# Side-chain swaps in a minibinder for a DUF177 protein

The target is a bacterial DUF177 domain-containing protein.

Target sequence: MKINIQDIDVHPIEMDDEISLEFISPLIREYYPNQATVHVHAEKIKKDVRVRIELLTRAHYTCDRCLDEFDVRFTARIEQQYHQGAGELLDEEIIRIAADAIEIDINPVISEMMLLNHPLKMLCKEECKGICPNCGAHLNHEECRCGERPIDPRWDELRKLLK

Starting binder: QPVRIYEIPVTPQTLLDALHILDRIFRGPNQRLGLRVKRRVIRAVERGEDEIIRTRFRRGGEIVIVIVRVDVNQ

Predicted starting complex, target first:
Amino acid sequence: MKINIQDIDVHPIEMDDEISLEFISPLIREYYPNQATVHVHAEKIKKDVRVRIELLTRAHYTCDRCLDEFDVRFTARIEQQYHQGAGELLDEEIIRIAADAIEIDINPVISEMMLLNHPLKMLCKEECKGICPNCGAHLNHEECRCGERPIDPRWDELRKLLK
Amino acid sequence: QPVRIYEIPVTPQTLLDALHILDRIFRGPNQRLGLRVKRRVIRAVERGEDEIIRTRFRRGGEIVIVIVRVDVNQ
């Protein structure tokens, strides 16, 4: 996704687009197969361009407890400062762009935003009961078939150690 | 003045796990500093450059030192 900055000296740039996320890190790409809505606000003060990016997409995850696949709304925000032309950069995070640049490619920043906001744990719902480790029952939809007391997974781990 | 040291090795294959470990270390009032560290780590990995990123801050009366070792050329 590229932002046209030709008129950024006259007024802030507001831009909306729908993009494919096929360019993001291969580590997480499979979880974001749908198009994303991206909103960009960019403004310039002297040679500094501040770009604010907001992204909305439908993520596709596998639940870490019950292994069901599910879709969930994913949103993320990031801000990036660019410096146009020569001069000292105040921070190492600032990206330099050419003095005569008419556009900025923000795909690297979008990819970074996706990595930064990707969740560690993917649950279909907070109260997900998961799968019974003994009989395989999906406890969100059915009752456990293991009688009165399902086997505690901690006991399985202990049995492995006792050998 | 107690000191706590975290050493975090990062390869392209372990990048995602490393980012989540950094979230745990920098949670609460240090989240902004953590964001800066994570962005540097991501950029080092994407450039294919080995880098050592050292950060020091105070947390709950202790000094925390975080050493991130990016090794993309192993």
């Amino acid at each position: 996704m590229k932002i046209n900055i030709q008129d950024i000296d006259v007024h802030p740039i507001e831009m909306d687009d729908e993009i494919s996320l096929e360019f993001i890190s291969p580590l997480i790409r499979e979880y974001y197969p749908n198009q994303a809505t991206v909103h960009v606000h960019a403004e310039k003060i002297k040679k500094d361009v501040r770009v604010r990016i907001e992204l909305l997409t439908r993520a596709h995850y596998t639940c870490d407890r019950c292994l069901d696949e599910f879709d969930v709304r994913f949103t993320a925000r990031i801000e990036q400062q660019y410096h146009q032309g020569a001069g000292e950069l105040l921070d190492e995070e600032i990206i330099r762009i050419a003095a005569d640049a008419i556009e900025i490619d923000i795909n690297p920043v979008i990819s970074e935003m996706m990595l930064l906001n990707h969740p560690l744990k993917m649950l279909c719902k907070e109260e997900c009961k998961g799968i019974c480790p003994n009989c395989g029952a999906h406890l969100n939809h059915e009752e456990c078939r293991c009688g009165e007391r399902p086997i505690d997974p901690r006991w399985d781990e202990l049995r492995k150690l006792l050998k | 003045q107690p000191v706590r040291i975290y050493e975090i090795p990062v390869t392209p294959q372990t990048l995602l796990d490393a980012l989540h470990i950094l979230d745990r270390i920098f949670r609460g009032p240090n989240q902004r500093l953590g964001l800066r560290v994570k962005r540097r780590v991501i950029r080092a990995v994407e450039r294919g450059e080995d880098e050592i990123i050292r950060t020091r801050f105070r947390r709950g009366g202790e000094i925390v030192i975080v050493i991130v070792r990016v090794d993309v050329n192993q």

Every structure and every change in binding described here is predicted, not measured.

## Round 1: valine in place of Leu19, methionine in place of His20

Problem: True or false: these swaps in the binder's first helix are predicted to cost it some binding.

Solution: True, predicted binding falls, and the starting design stays. Valine, like the leucine before it, only grazes target Leu115, while methionine takes over histidine's contact with target Leu120. Such similar contacts do not explain the loss, and either swap could be responsible.

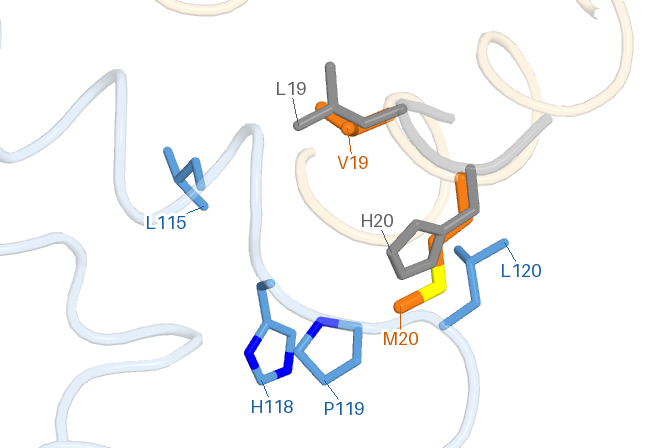
Methionine in place of His20 and valine in place of Leu19, with old side chains gray, new ones orange, and target Leu115, His118, Pro119 and Leu120 blue. Each close-up shows one of several predicted models, with close polar atoms joined by dashes; some don't hold up in repeat predictions, and the text doesn't count them.

## Round 2: proline in place of Leu15, valine in place of Arg39, aspartate in place of Arg40, asparagine in place of Arg43

Problem: If this variant were made, would it be expected to lose grip on the target?

Solution: Yes, its predicted grip loosens greatly, and no reliable bound arrangement emerges. Binder Leu15 ordinarily rests against target Leu27, while the three second-helix arginines form salt bridges with target Glu92 and Glu112. Losing their positive charges probably hurts, and proline may distort the first helix, but the effects cannot be separated.

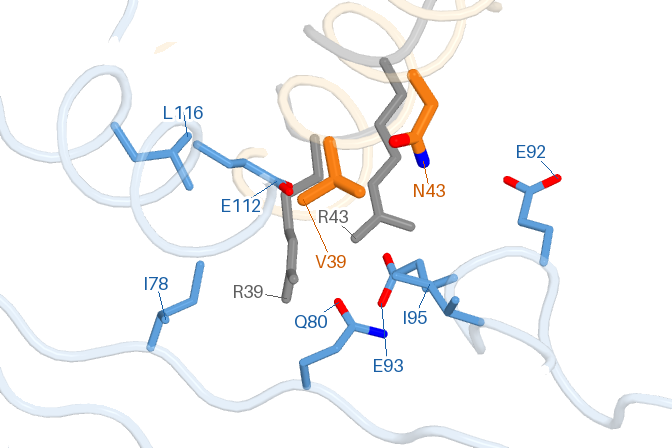
Valine in place of Arg39 and asparagine in place of Arg43, overlaid on the earlier pose near target Gln80, Glu93 and Glu112.

## Round 3: valine in place of Leu19 and of Lys38

Problem: Might you tell me whether this pair of swaps makes a weaker predicted binder?

Solution: Yes, a far weaker one in the prediction, with its position on the target uncertain. In the starting binder, Leu19 brushes target Leu115 and Lys38 lies against target Leu116. Valine is shorter than either and less suited to helices, so reach or helix stability may suffer at either site.

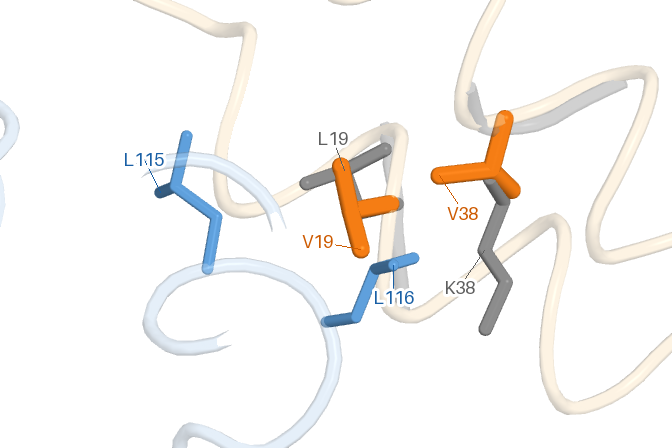
Valine in place of Lys38 and of Leu19, beside target Leu115 and Leu116.

## Round 4: glycine in place of Arg43

Problem: Up, down or flat: predicted binding after this swap in the binder's second helix?

Solution: Down sharply, with no dependable modelled complex. Arg43 forms a salt bridge with target Glu112 and hydrogen bonds to target Gln80 and the backbone of target Glu93. Glycine has no side chain to supply these links and also makes helices more flexible; both effects plausibly contribute.

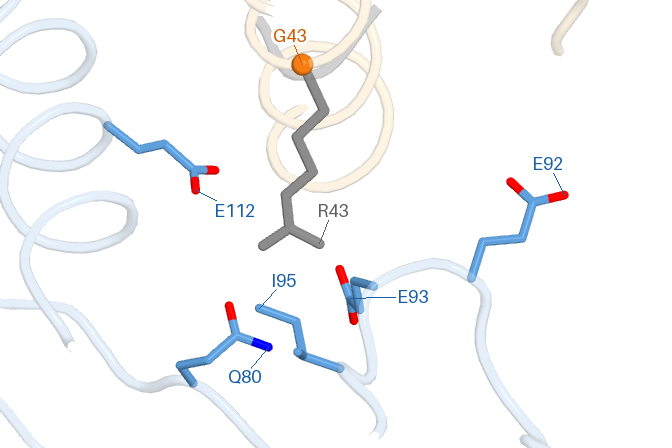
Glycine in place of Arg43, near target Gln80, Glu93 and Glu112.

## Round 5: phenylalanine in place of His20, tryptophan in place of Arg36, alanine in place of Ile42, leucine in place of Arg43

Problem: Relative to the best design so far, is this variant predicted to bind more tightly or more loosely?

Solution: Much more loosely, and its computed placement is unreliable. Beforehand, binder His20 meets target Leu120, binder Arg36 meets target Glu93, and binder Ile42 nestles among target Glu112, Leu115 and Leu116. Given round 4, losing Arg43's polar links may be enough, though the other swaps could add to the damage.

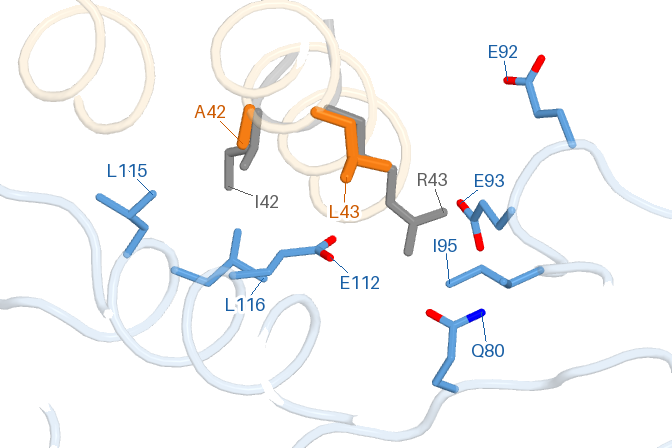
Leucine in place of Arg43 and alanine in place of Ile42, overlaid on the earlier pose near target Gln80, Glu112, Leu115 and Leu116.

## Round 6: glutamate in place of Lys38

Problem: Categorise this second-helix swap's predicted effect: affinity-enhancing, affinity-reducing or affinity-neutral.

Solution: Strongly affinity-reducing in the prediction, so the starting design still stands. Binder Lys38 leans on target Leu116, presumably through its hydrocarbon stem; the variant cannot be placed with confidence. Glutamate shortens that stem and brings negative charge toward an acidic part of the target, either of which could be costly.

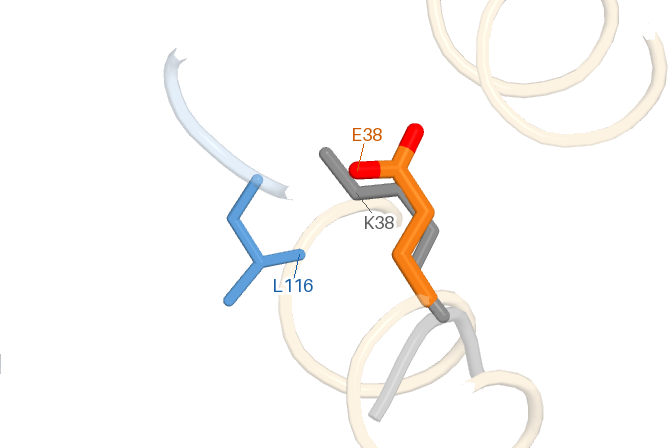
Glutamate in place of Lys38, beside target Leu116.

## Round 7: alanine in place of Gln31

Problem: True or false: this swap in the second helix is predicted to cost the binder some binding.

Solution: False; it gains predicted binding, and Ala31 is carried forward. Neither glutamine nor alanine makes a lasting contact with the target here, so direct contacts do not explain the gain. Alanine favors helices and may steady the one that carries much of the interface.

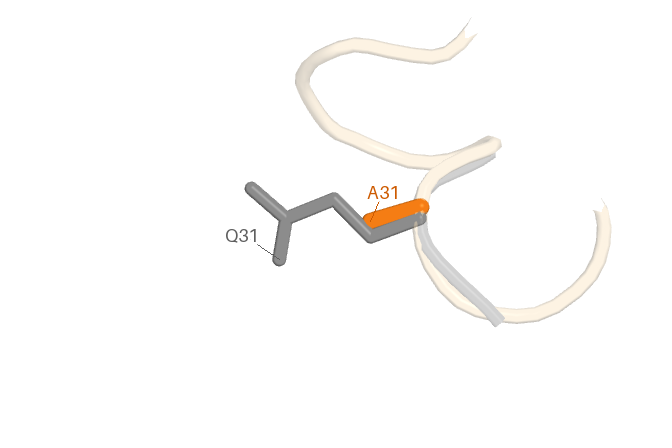
Alanine in place of Gln31, with no target residue near enough to draw.

## Round 8: arginine in place of Glu7, isoleucine in place of Leu22, glutamate in place of Arg24 and of Arg40

Problem: If this variant were made, would it be expected to lose grip on the target?

Solution: No, its predicted grip tightens, and all four swaps join the best design so far. The contacts would suggest otherwise: binder position 40 trades a salt bridge with target Glu92 for a close approach of like charges, and binder Arg36 loses a salt bridge with target Glu93. The swaps in the first strand (7) and first helix (22 and 24) have no persistent target contact. They may compensate indirectly, but none can be credited alone.

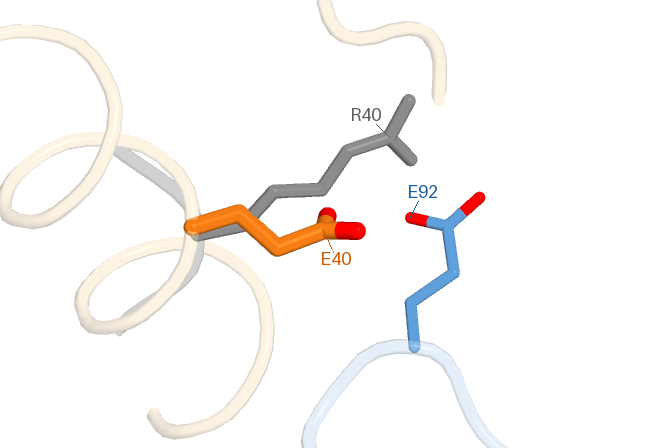
Glutamate in place of Arg40, beside target Glu92.

## Round 9: alanine in place of Leu16

Problem: Could you tell me whether this first-helix swap makes a weaker predicted binder?

Solution: Yes, predicted binding is much weaker, and leucine stays. Binder Leu16 fits against target Leu27, Ile28 and His118, whereas the variant has no well-defined bound position. Alanine's lone methyl group is probably too small to cover this largely hydrophobic patch.

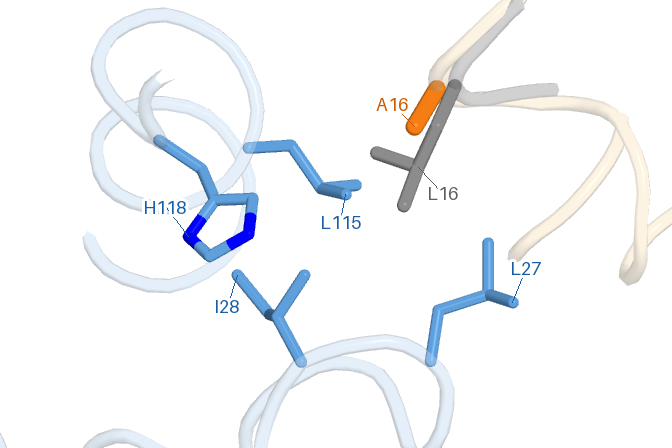
Alanine in place of Leu16, near target Leu27, Ile28, Leu115 and His118.

## Round 10: tryptophan in place of Lys38, glutamine in place of Glu46

Problem: Up, down or flat: predicted binding after these swaps in the binder's second helix?

Solution: Far down, and the modelled complex is too uncertain to show new contacts. Binder Glu46 only skims target Leu115, while binder Lys38 sits against target Leu116. Round 6 makes the loss of lysine the likelier cause, perhaps because tryptophan is bulky and uncharged, though glutamine may contribute.

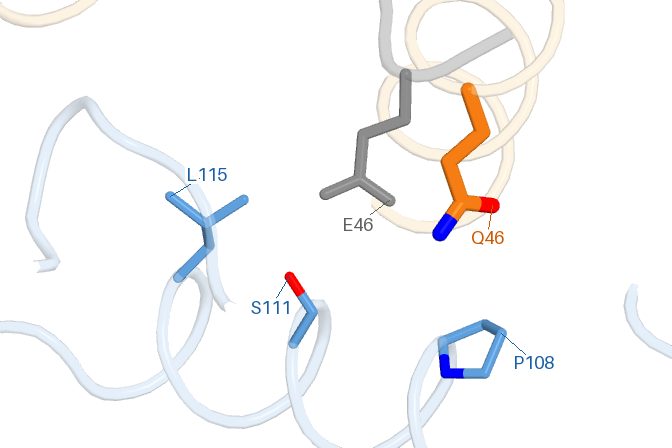
Glutamine in place of Glu46, overlaid on the earlier pose near target Pro108, Ser111 and Leu115.

## Round 11: alanine in place of Arg39

Problem: Relative to the best design so far, does this second-helix swap give tighter or looser predicted binding?

Solution: Far looser, with no trustworthy computed fit. Arg39 reaches many target residues: it presses against Ile78, Glu112 and Leu116, hydrogen bonds to Gln80 and the Glu79 backbone, and forms salt bridges with Glu93 and Glu112. Alanine has neither the long stem nor the charged tip, which likely explains the size of the loss.

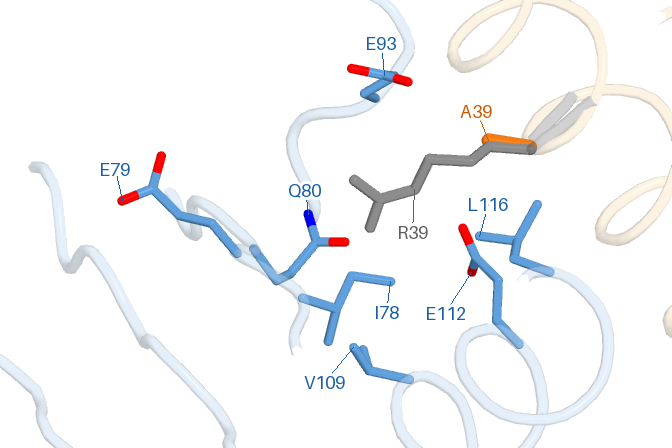
Alanine in place of Arg39, overlaid on the earlier pose near target Ile78, Glu79, Gln80, Glu93 and Glu112.

## Round 12: histidine in place of Leu35, lysine in place of Ile42

Problem: Categorise the predicted effect of these second-helix swaps: affinity-enhancing, affinity-reducing or affinity-neutral.

Solution: Severely affinity-reducing as modelled, leaving the bound geometry unresolved. Binder Leu35 and Ile42 both cover target Leu116, and the isoleucine also meets target Glu112 and Leu115. Burying polar or charged groups against leucines is generally costly, a plausible explanation that applies to either swap.

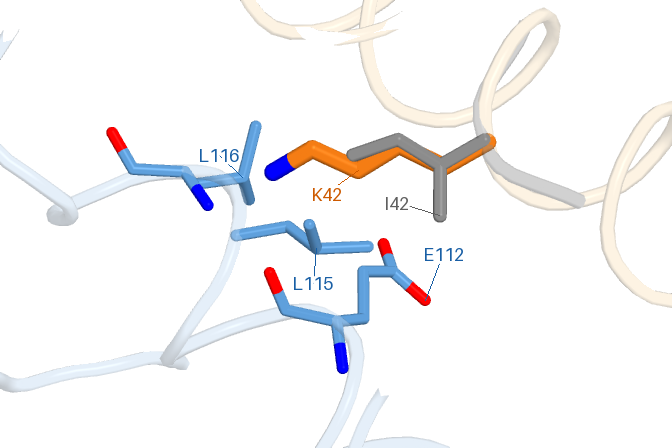
Lysine in place of Ile42, overlaid on the earlier pose near target Glu112, Leu115 and Leu116.

## Round 13: tyrosine in place of His20, methionine in place of Phe26, proline in place of Arg27, arginine in place of Glu40

Problem: True or false: together these swaps are predicted to cost the binder some binding.

Solution: True, predicted binding drops, and none is kept. Yet binder Arg40 and Arg36 regain salt bridges with target Glu92 and Glu93 respectively, and tyrosine preserves the contact with target Leu120. The contacts therefore do not explain the drop. Binder positions 26 and 27, where the first helix gives way to a loop, have no stable target contact, but changing them might disturb the fold.

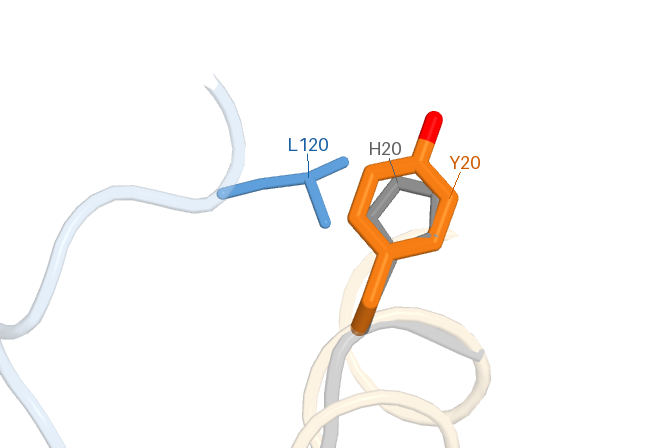
Tyrosine in place of His20, beside target Leu120.

## Round 14: aspartate in place of Pro12, lysine in place of Arg36

Problem: If this variant were made, would it be expected to lose grip on the target?

Solution: No, its predicted grip stays about the same, and the best design so far is unchanged. Binder position 12, in a loop, only brushes target Leu27 with either residue. On the second helix, lysine reproduces arginine's salt bridge with target Asp91 and its contact with target Glu93, suggesting that either long, positive side chain serves.

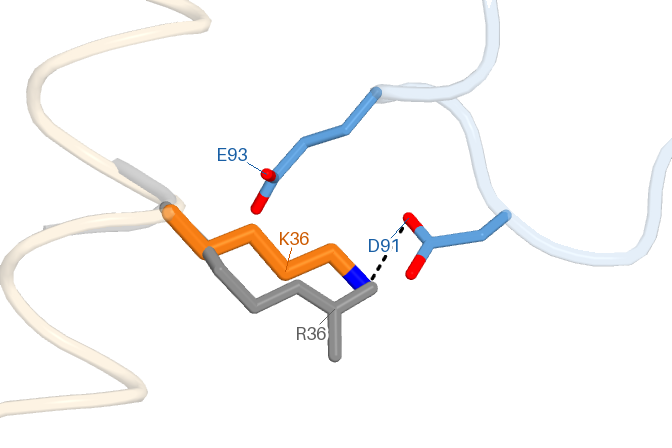
Lysine in place of Arg36, near target Asp91 and Glu93.

## Round 15: glutamate in place of Arg7, lysine in place of Glu40

Problem: Might you tell me whether these two swaps make a weaker predicted binder?

Solution: Not weaker; it is predicted to be stronger, and both are carried forward. Binder Lys40 lies against target Glu92, replacing like charges with a salt bridge. Target Glu93 also gains a salt bridge from binder Arg36 and packing from binder Arg39. Better charge matching is a likely reason, although it does not suffice in round 13, and restoring binder Glu7, which makes no regular target contact, could also matter.

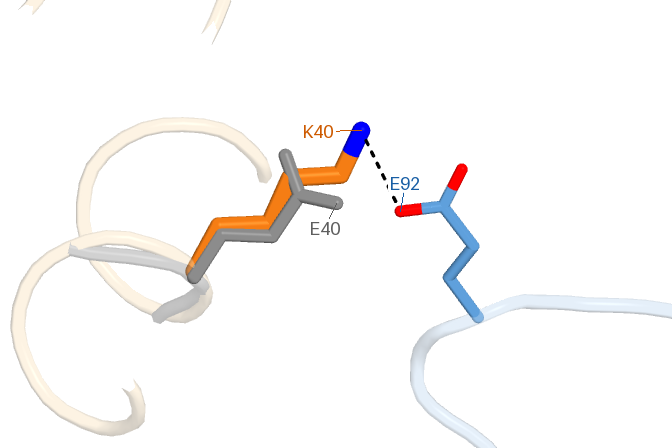
Lysine in place of Glu40, beside target Glu92.

## Round 16: phenylalanine in place of Ile42

Problem: Up, down or flat: predicted binding after this swap in the binder's second helix?

Solution: Down steeply in the prediction, so isoleucine stays. Phenylalanine still meets target Glu112 and Leu115 but loses target Leu116. Binder Leu16, Leu35 and Arg39 lose packing against target Leu27, Leu116 and Glu93 respectively, while binder Leu16 picks up target Leu115 and binder Leu19 picks up target Leu116. The larger ring seems to push the interface into a poorer fit.

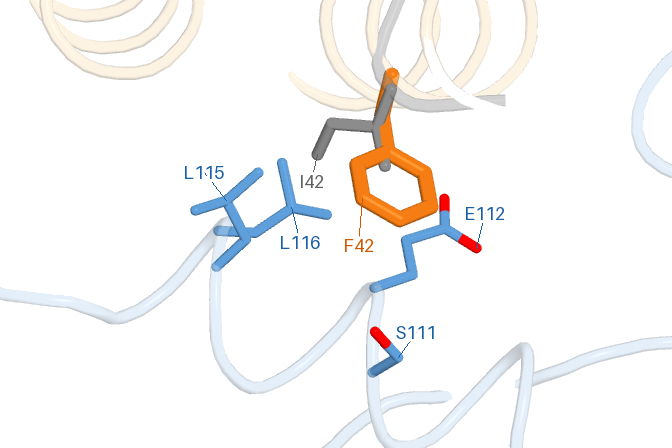
Phenylalanine in place of Ile42, near target Ser111, Glu112, Leu115 and Leu116.

## The final design and what the predictions favor

The best design overall comes from round 15: QPVRIYEIPVTPQTLLDALHIIDEIFRGPNARLGLRVKRKVIRAVERGEDEIIRTRFRRGGEIVIVIVRVDVNQ

It differs from the start by isoleucine in place of Leu22, glutamate in place of Arg24, alanine in place of Gln31 and lysine in place of Arg40. Its predicted binding is far better than the start's, and its interface is modelled with confidence.

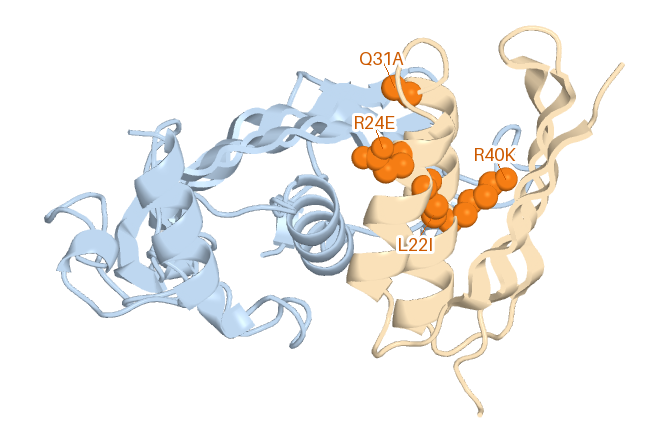
The whole final complex, with the target pale blue, the binder pale orange and side chains that differ from the start as orange spheres.

The predictions favor a positive second helix facing target Asp91, Glu92, Glu93 and Glu112. Binder Arg39 and Arg43 combine salt bridges with hydrogen bonds, and removing either side chain is very costly. Position 36 appears to accept arginine or lysine. Position 40 is more forgiving: lysine pairs well with target Glu92, though glutamate is tolerated alongside other swaps.

They also favor hydrophobic side chains of fitting size. Binder Leu15 and Leu16 cover the patch around target Leu27 and Ile28, while binder Leu35 and Ile42 cover the one at target Leu115 and Leu116. Binder Lys38 is best kept against target Leu116. Binder His20 sits against target Leu120, although no swap tests it alone. Away from the contacts, alanine at binder position 31 helps, possibly by supporting the helix.

The predictions argue against shrinking binder Leu16, stripping Arg39 or Arg43, reversing the charge at 38, or putting phenylalanine at 42. Polar replacements at 35 and 42 are also disfavored, at least together.